# Mutations in an antibody Fv against phosphocarrier protein HPr

The starting design is an antibody Fv modelled against a mostly helical face of the phosphocarrier protein HPr from Eubacteriales.

Target: MKQLAVRVQSETGLHARPASQFVTEASRYSSEIKVQKNEKLVNGKSIMGILGLCVNTGDEIIIIAEGEDEAQAIEGINLLFEGGL

Starting design: VH: EVQLVESGGVVVQPGGSLRLSCAASGFTFSDYFMSWVRQAPGKGLEWVSLITRTGSIIYYADSVKGRFTISRDNSKNSLYLQMSSLRAEDTALYYCASSPPGPDGGQLRALTVWGKGTTVTVSS VL: DIQMTQSPSSLSASVGDRVTITCQASQVIKDDLNWYQQKPGKAPKLLIYDATSLQTGVPSRFSGSGSGTDFTFTISSLQPEDIATYYCQQIYSRTSTFGPGTKVDIK

Predicted starting complex, target first:
Amino acid sequence: MKQLAVRVQSETGLHARPASQFVTEASRYSSEIKVQKNEKLVNGKSIMGILGLCVNTGDEIIIIAEGEDEAQAIEGINLLFEGGL
Amino acid sequence: EVQLVESGGVVVQPGGSLRLSCAASGFTFSDYFMSWVRQAPGKGLEWVSLITRTGSIIYYADSVKGRFTISRDNSKNSLYLQMSSLRAEDTALYYCASSPPGPDGGQLRALTVWGKGTTVTVSS
Amino acid sequence: DIQMTQSPSSLSASVGDRVTITCQASQVIKDDLNWYQQKPGKAPKLLIYDATSLQTGVPSRFSGSGSGTDFTFTISSLQPEDIATYYCQQIYSRTSTFGPGTKVDIK
Repeated sequence: MKQLAVRVQSETGLHARPASQFVTEASRYSSEIKVQKNEKLVNGKSIMGILGLCVNTGDEIIIIAEGEDEAQAIEGINLLFEGGL
Repeated sequence: EVQLVESGGVVVQPGGSLRLSCAASGFTFSDYFMSWVRQAPGKGLEWVSLITRTGSIIYYADSVKGRFTISRDNSKNSLYLQMSSLRAEDTALYYCASSPPGPDGGQLRALTVWGKGTTVTVSS
Repeated sequence: DIQMTQSPSSLSASVGDRVTITCQASQVIKDDLNWYQQKPGKAPKLLIYDATSLQTGVPSRFSGSGSGTDFTFTISSLQPEDIATYYCQQIYSRTSTFGPGTKVDIK
């Protein structure tokens, strides 16, 4: 299991297009991907799960990956957020 | 017009140090990932290093790790490569290259804009 | 590091010929592969990203295919301006690597 804490930079948080982009990236990996905001934990490969977190600009979230490619998943998602998500 | 201009390449002795610069213009530099790629005379391309928008993530090729340091100054639209403990095999044309902004997934590490390169020769 | 190989190392073909270049990764890299063209004396130019996606402004005679470890780059009808060396690049691992290149000439 590997974890990543990020602060969301996207002007629209993880809503609409940024949410779709996150889910698309997370879905590339065989590992289970979960996203935590505060006490709420959702499936990172679920668009409805991500939208339900109501992640806004400046929020901190934790990405949790567990599986054979968990290291690659965390690195790919980290680069996505560093690219402006 | 989008442009990357490398400078600082000279002849240096083995064991020496050198700092390369890359000046960017025509785009919002702080939004782009930046890379150094080198090409030894008559040889193929070798990726050297990558730095993300803020420098929070930096990657190095194993051949240069511990000897080279990539950095950027977003207020000056400039990318740098500090090279030390130079070896003959570091002799190459050094390119500065940039990757597209934004989280479109498919292009974050694709090198879309390249400079003309600056030549480093390590010779006694 | 992930080693990349290309075949052939060089080729000569006639204008209008279909040209195929292959690239192999030493381990699975999914679709994290780019193709570049480098004309003599010039900087490289991105043609294909993510194994199959055509970069904006690149002619449609260029295409890429494959996933996993085996990738193919195709020029459907070779033109005189396609004389160049072609490189694949994996971006799957932290330490990106290029293939050794394939030199394409016109007979």

Binder residues carry H: (heavy) or L: (light) and are numbered sequentially along each chain; target residues have no prefix. CDR-H1 and CDR-H2 sit over E75, N78, L79, E82 and G83, while CDR-H3 reaches Q21, L80, G83 and L85. The light chain meets R28, D69, Q72 and E75.

All structures and changes in binding here are computed, not measured. Each candidate is compared with the parent sequence, the best design up to that point.

1. H:S56→K/H:G106→R. H:S56 in CDR-H2 hydrogen-bonds to E82, and H:G106 in CDR-H3 has no lasting contact. Predicted binding is improved, and this becomes the parent sequence. The lysine lies against E82 without the hydrogen bond, and the arginine rests on R28 despite their like charges. Added contact and positive charge on a largely acidic face may explain the gain.

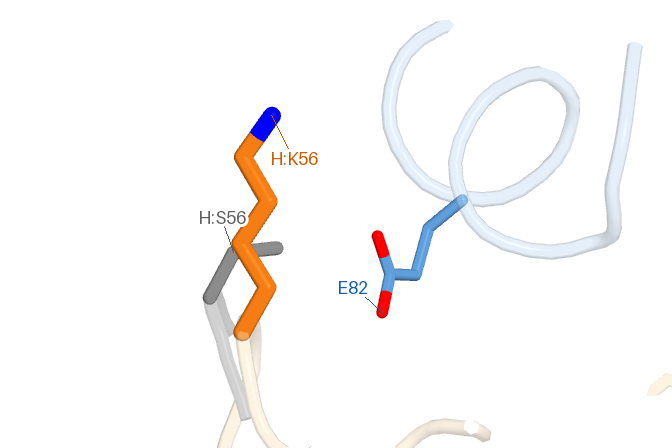
H:S56→K beside E82, with the old side chain gray, the new one orange and the target blue. Throughout, dashed lines are the polar contacts of just the one model drawn; the description keeps to bonds found in a majority of the models.

2. H:T52→K/H:D104→E/L:Y92→S. H:T52 in CDR-H2 touches and hydrogen-bonds to E82, H:D104 in CDR-H3 grazes Q21, and L:Y92 in CDR-L3 leans on Q72. Predicted affinity decreases sharply, and no reliable pose emerges. Lysine may be too long for the space beside E82, though losing the tyrosine ring could also matter.

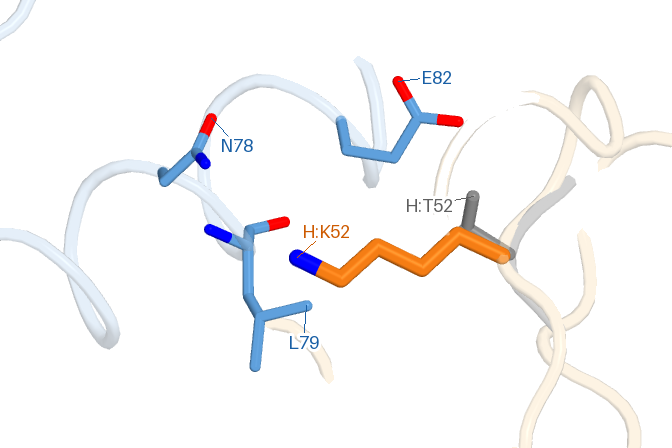
H:T52→K near N78, L79 and E82, overlaid on the parent's pose.

3. H:P103→G/L:I91→T. H:P103 touches Q21 and hydrogen-bonds to it through the backbone; L:I91 makes no consistent contact. The pair is predicted to be helpful and is carried forward. The glycine only brushes Q21 and the threonine stays off the target, so contacts do not explain the gain. Removing proline may let CDR-H3 relax.

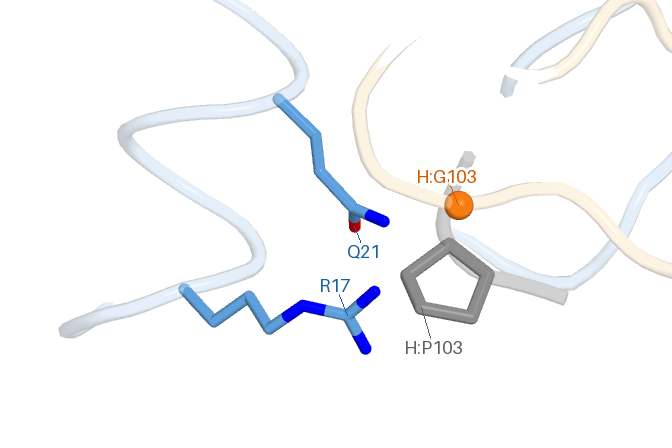
H:P103→G near R17 and Q21.

4. H:G55→Y/H:I57→T/H:D104→W. H:G55 has no regular target contact, H:I57 covers N78, L79 and E82, and H:D104 now forms a salt bridge with R17. Predicted binding is essentially unchanged, and the parent sequence stays. The tyrosine finds no partner, the threonine hydrogen-bonds to N78, the tryptophan lies on Q21 and T24, and H:R109 reaches L79. These gains plausibly offset the lost packing and salt bridge.

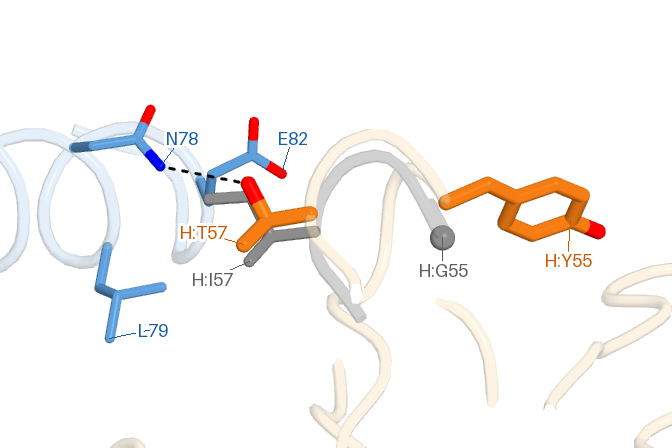
H:I57→T and H:G55→Y with N78, L79 and E82.

5. H:T52→H/H:K56→H. Both old side chains touch E82, and the threonine also hydrogen-bonds to it. The combination is computed to be strongly unfavorable, with no dependable placement on the target. As in candidate 2, a larger residue at H:52 may crowd E82; the lysine's charge is lost too.

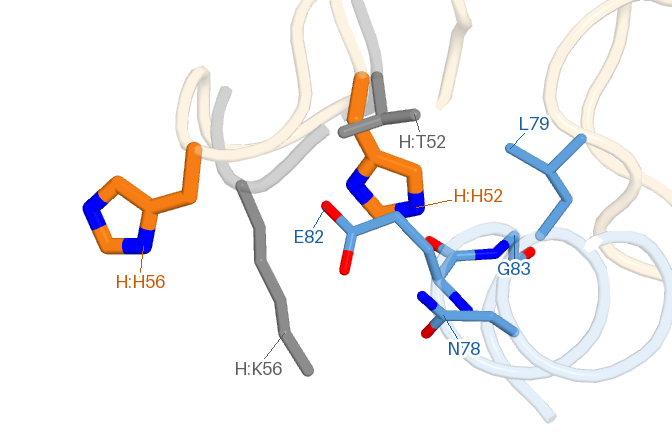
H:T52→H and H:K56→H near L79, E82 and G83, overlaid on the parent's pose.

6. H:T52→G/H:G103→F/L:D31→T. H:T52 holds E82, H:G103 skims Q21, and L:D31 in CDR-L1 forms a salt bridge with R28. Predicted affinity increases, making this the new parent sequence. The phenylalanine spreads across P18, Q21, G83, G84 and L85. H:G52 and L:T31 hardly reach their former partners, and H:K56 stops packing against E82, but the backbones of H:R53, H:G55 and H:K56 now hydrogen-bond to that glutamate. Removing the threonine probably lets the carboxylate settle into the loop while the ring buries more surface, though neither effect is isolated.

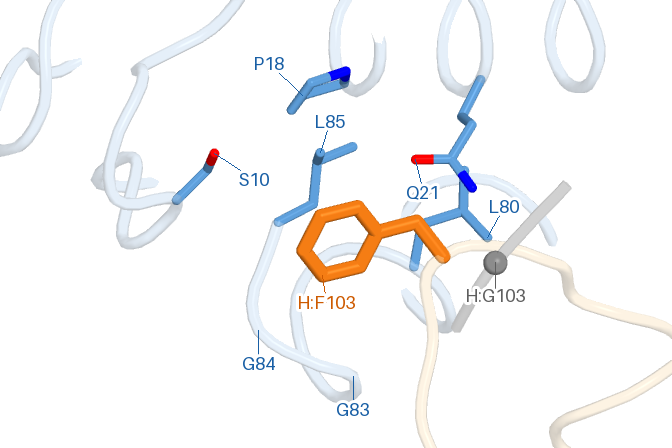
H:G103→F among P18, Q21, G83, G84 and L85.

7. H:R106→V/H:L108→V/L:D32→G. H:R106 rests on R28 and now forms a salt bridge with E25, H:L108 contacts L79 and L80, and L:D32 pairs with R28. These mutations are predicted to weaken binding greatly, and the pose becomes uncertain. Removing two salt bridges while shortening a hydrophobic contact is the likely cost.

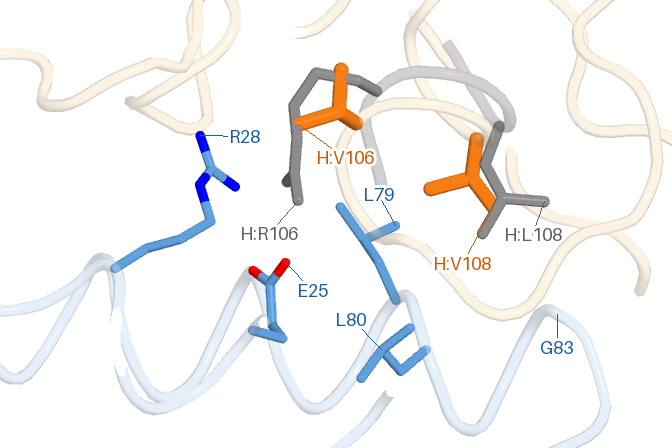
H:R106→V and H:L108→V with E25, R28, L79 and L80.

8. H:G52→T/H:F103→P/L:D32→Y. H:G52 scarcely touches E82, H:F103 covers the patch from P18 to L85, and L:D32 is salt-bridged to R28. Predicted binding is much reduced, without a trustworthy pose. Threonine may displace E82 from the loop, proline offers less surface than phenylalanine, and tyrosine cannot supply aspartate's charge.

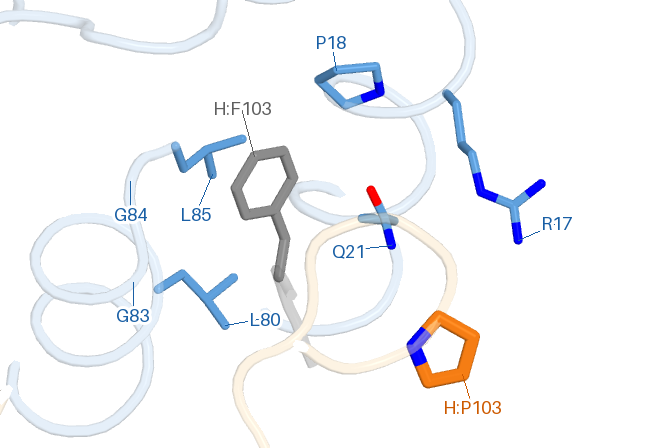
H:F103→P near P18, Q21, G83 and L85, overlaid on the parent's pose.

9. H:G55→Q/H:I57→P/H:Y59→L. In CDR-H2, the H:G55 backbone binds E82, H:I57 lies across N78, L79 and E82, and H:Y59 hydrogen-bonds to E75. The set is predicted to be very harmful and yields no clear binding mode. Since H:55 and H:57 accept substitutions in candidate 4, on an earlier parent, a proline distorting the loop or the lost hydroxyl at H:59 seems the likelier cause.

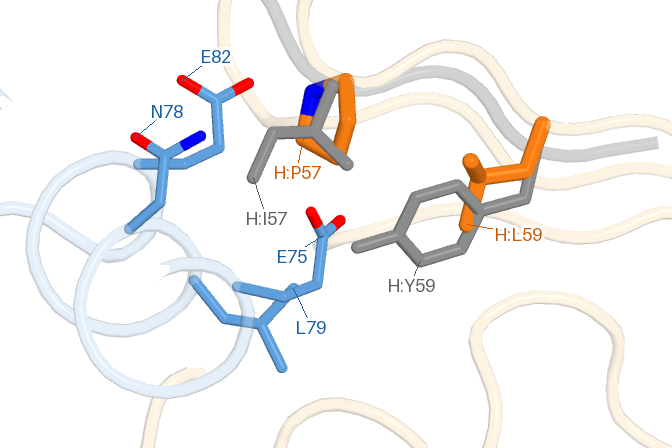
H:I57→P and H:Y59→L near E75, N78, L79 and E82, overlaid on the parent's pose.

10. H:K56→R/H:F103→Y/H:R106→V. H:K56 binds E82 through its backbone, H:F103 fills its patch beside Q21 and L85, and H:R106 spans E25 and R28. Predicted affinity decreases steeply, leaving the pose unresolved. The first two mutations look conservative, so the lost E25 salt bridge is a suspect, although the added hydroxyl may also fit poorly.

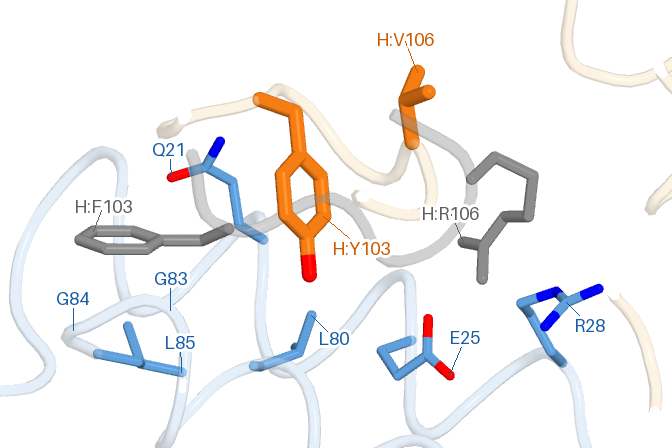
H:F103→Y and H:R106→V near Q21, E25, R28 and L85, overlaid on the parent's pose.

11. H:F103→P/H:G105→Y/H:R106→H. Between the H:F103 patch and the H:R106 salt bridge, H:G105 lightly touches E25, L79 and L80. This CDR-H3 is computed to be highly unfavorable. The tyrosine gains contact with E25, R28, G76 and L79, but the proline keeps only L85, the histidine has no stable partner, and L:K30 leaves Y29. The new packing apparently cannot repay those losses.

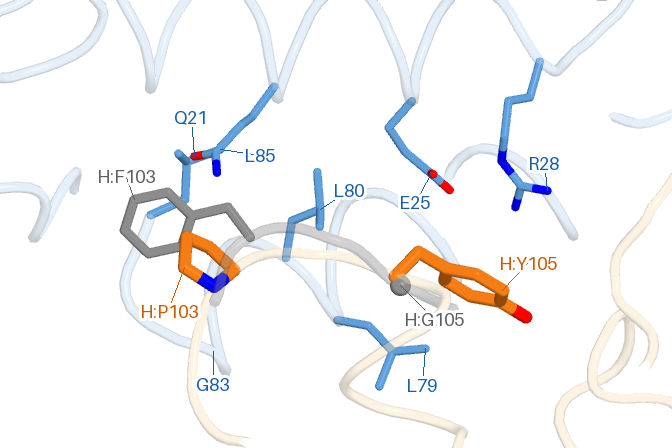
H:F103→P and H:G105→Y with E25, R28, L79 and L85.

12. H:G52→T/H:F103→P. Two starting residues return, replacing the glycine at the edge of E82 and the ring over P18, Q21 and G83 to L85. Predicted binding is greatly reduced. The threonine regains its E82 hydrogen bond, but the three backbone bonds gained in candidate 6 vanish, and the proline makes no lasting contact. This supports the joint value of glycine and phenylalanine. A pose survives here, unlike in candidate 8, which differs only by L:D32→Y, suggesting that the aspartate helps position the Fv.

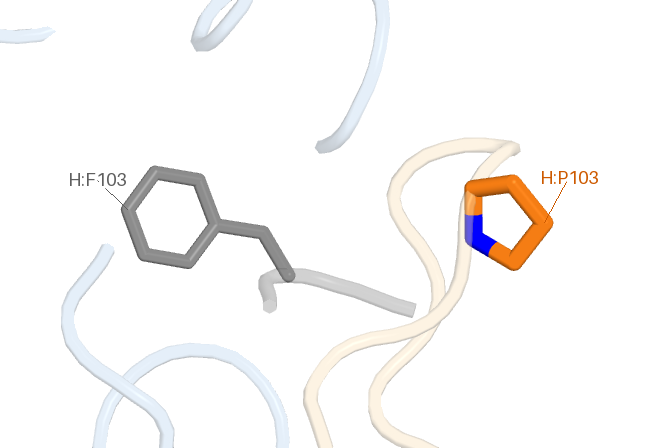
H:F103→P, with the parent overlaid on the candidate's pose.

13. H:R53→Y/L:D32→S/L:R94→Y. H:R53 hydrogen-bonds with E82 and touches G83, while L:D32 and L:R94 form salt bridges with R28 and E75. The mutations are predicted to weaken binding severely, and no convincing complex forms. Three charged contacts become neutral, which probably loosens both chains' hold.

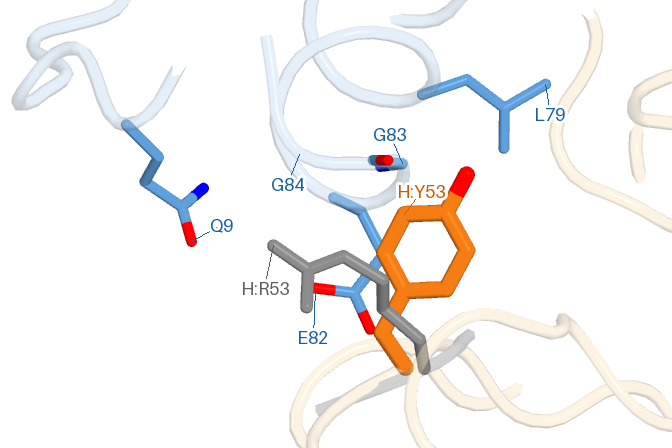
H:R53→Y near E82, G83 and G84, overlaid on the parent's pose.

14. H:I57→A/H:D104→E/H:G105→I. H:I57 covers N78, L79 and E82; H:D104 just reaches L80, and H:G105 brushes E25, L79 and L80. Predicted affinity decreases substantially. The alanine retains only E82, and the glutamate grazes Q21. The new isoleucine meets E25, L79 and L80, but H:L108 loses both leucines and H:F103 loses G83. Bulk at H:105 may displace existing contacts instead of adding to them.

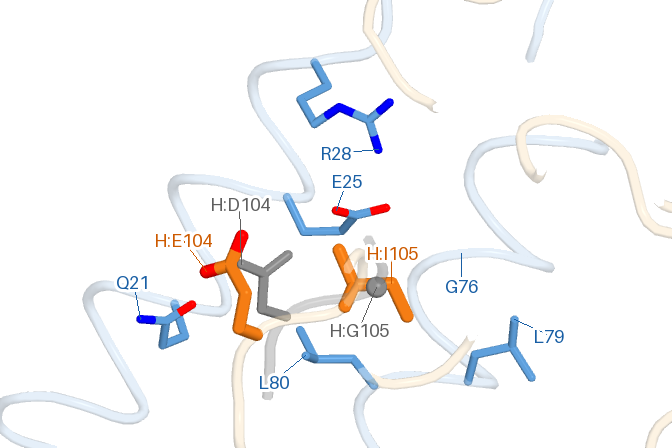
H:G105→I and H:D104→E with Q21, E25, L79 and L80.

15. H:F33→Y/H:D104→E. H:F33 in CDR-H1 sits against L79, E82 and G83, whereas H:D104 has only a marginal contact with L80. The pair is predicted to be very harmful, and its pose is unreliable. There may be no room for a hydroxyl at H:33, but every candidate with H:E104 also fares badly, so the cause stays open.

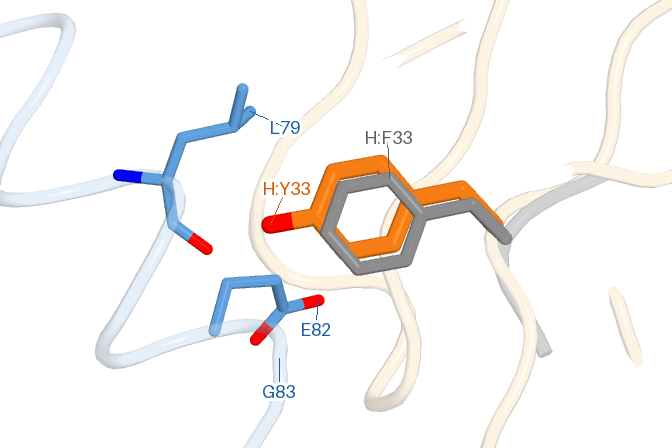
H:F33→Y near L79, E82 and G83, overlaid on the parent's pose.

16. H:F33→I/H:R53→H/L:Y92→N. H:F33 and H:R53 both meet E82 and G83, the former also touching L79, and L:Y92 rests on Q72. Predicted binding is heavily reduced, with no well-defined pose. Losing two aromatic surfaces and arginine's reach probably leaves too little contact.

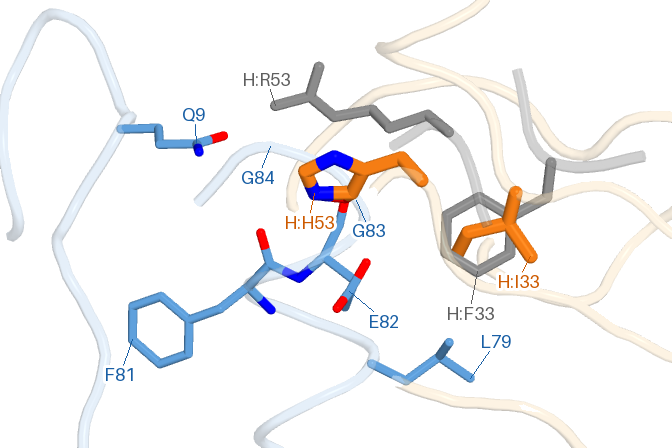
H:R53→H and H:F33→I with L79, E82 and G83.

17. H:G102→R/L:D32→N. H:G102 in CDR-H3 makes slight contact with G83, and L:D32 pairs with R28. The result is computed to be strongly unfavorable, and the Fv cannot be placed with confidence. Asparagine keeps aspartate's shape without its charge, and arginine may not fit where glycine sat.

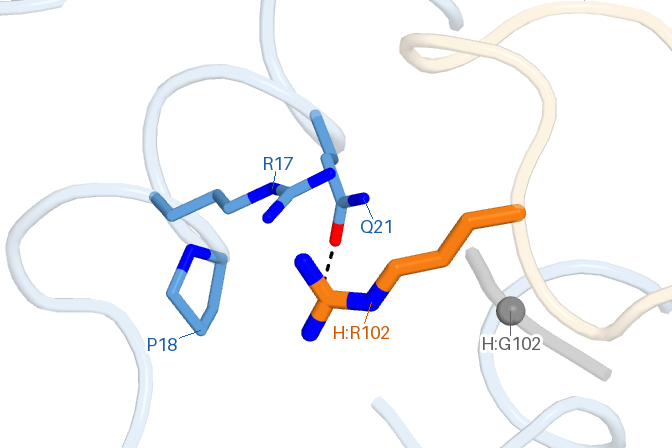
H:G102→R near R17, P18 and Q21.

The best design is candidate 6, which differs from the start by H:T52→G/H:S56→K/H:P103→F/H:G106→R/L:D31→T/L:I91→T. Its predicted binding is greatly improved over the start, and its interface is modelled with confidence.

Final design: VH: EVQLVESGGVVVQPGGSLRLSCAASGFTFSDYFMSWVRQAPGKGLEWVSLIGRTGKIIYYADSVKGRFTISRDNSKNSLYLQMSSLRAEDTALYYCASSPPGFDGRQLRALTVWGKGTTVTVSS VL: DIQMTQSPSSLSASVGDRVTITCQASQVIKTDLNWYQQKPGKAPKLLIYDATSLQTGVPSRFSGSGSGTDFTFTISSLQPEDIATYYCQQTYSRTSTFGPGTKVDIK

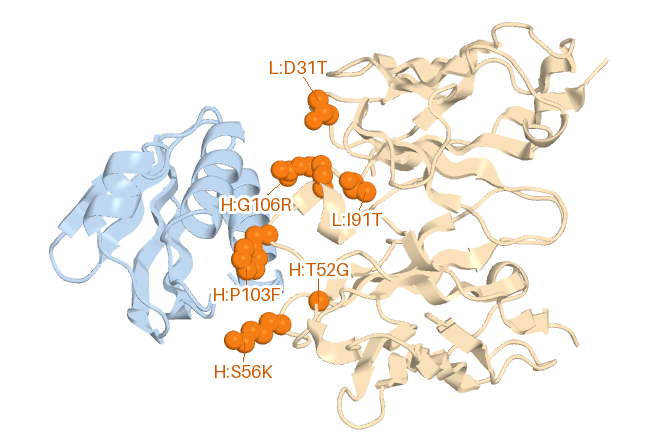
The final complex, with the target pale blue, the binder pale orange and side chains that differ from the start as orange spheres.

The predictions favor a binder that cradles E82 in the backbone of H:53 to H:56, with glycine at H:52 to leave room. They favor hydrophobic side chains around L79, L80 and G83, supplied by H:F33, H:I57 and H:L108, and a phenylalanine at H:103 reaching P18, Q21 and L85. Around this core they favor complementary charges: H:R106 for E25, L:D32 for R28, L:K30 for D69 and L:R94 for E75. H:R53 adds a hydrogen bond to the E82 backbone, while the tyrosines H:Y59 and L:Y92 meet E75 and Q72.

They disfavor large residues at H:52, proline at H:103, bulk at H:105, and loss of the charge at L:32 or H:106. Even small changes to H:F33 or H:F103 warrant caution. Because every candidate combines mutations, these single-position preferences remain inferences.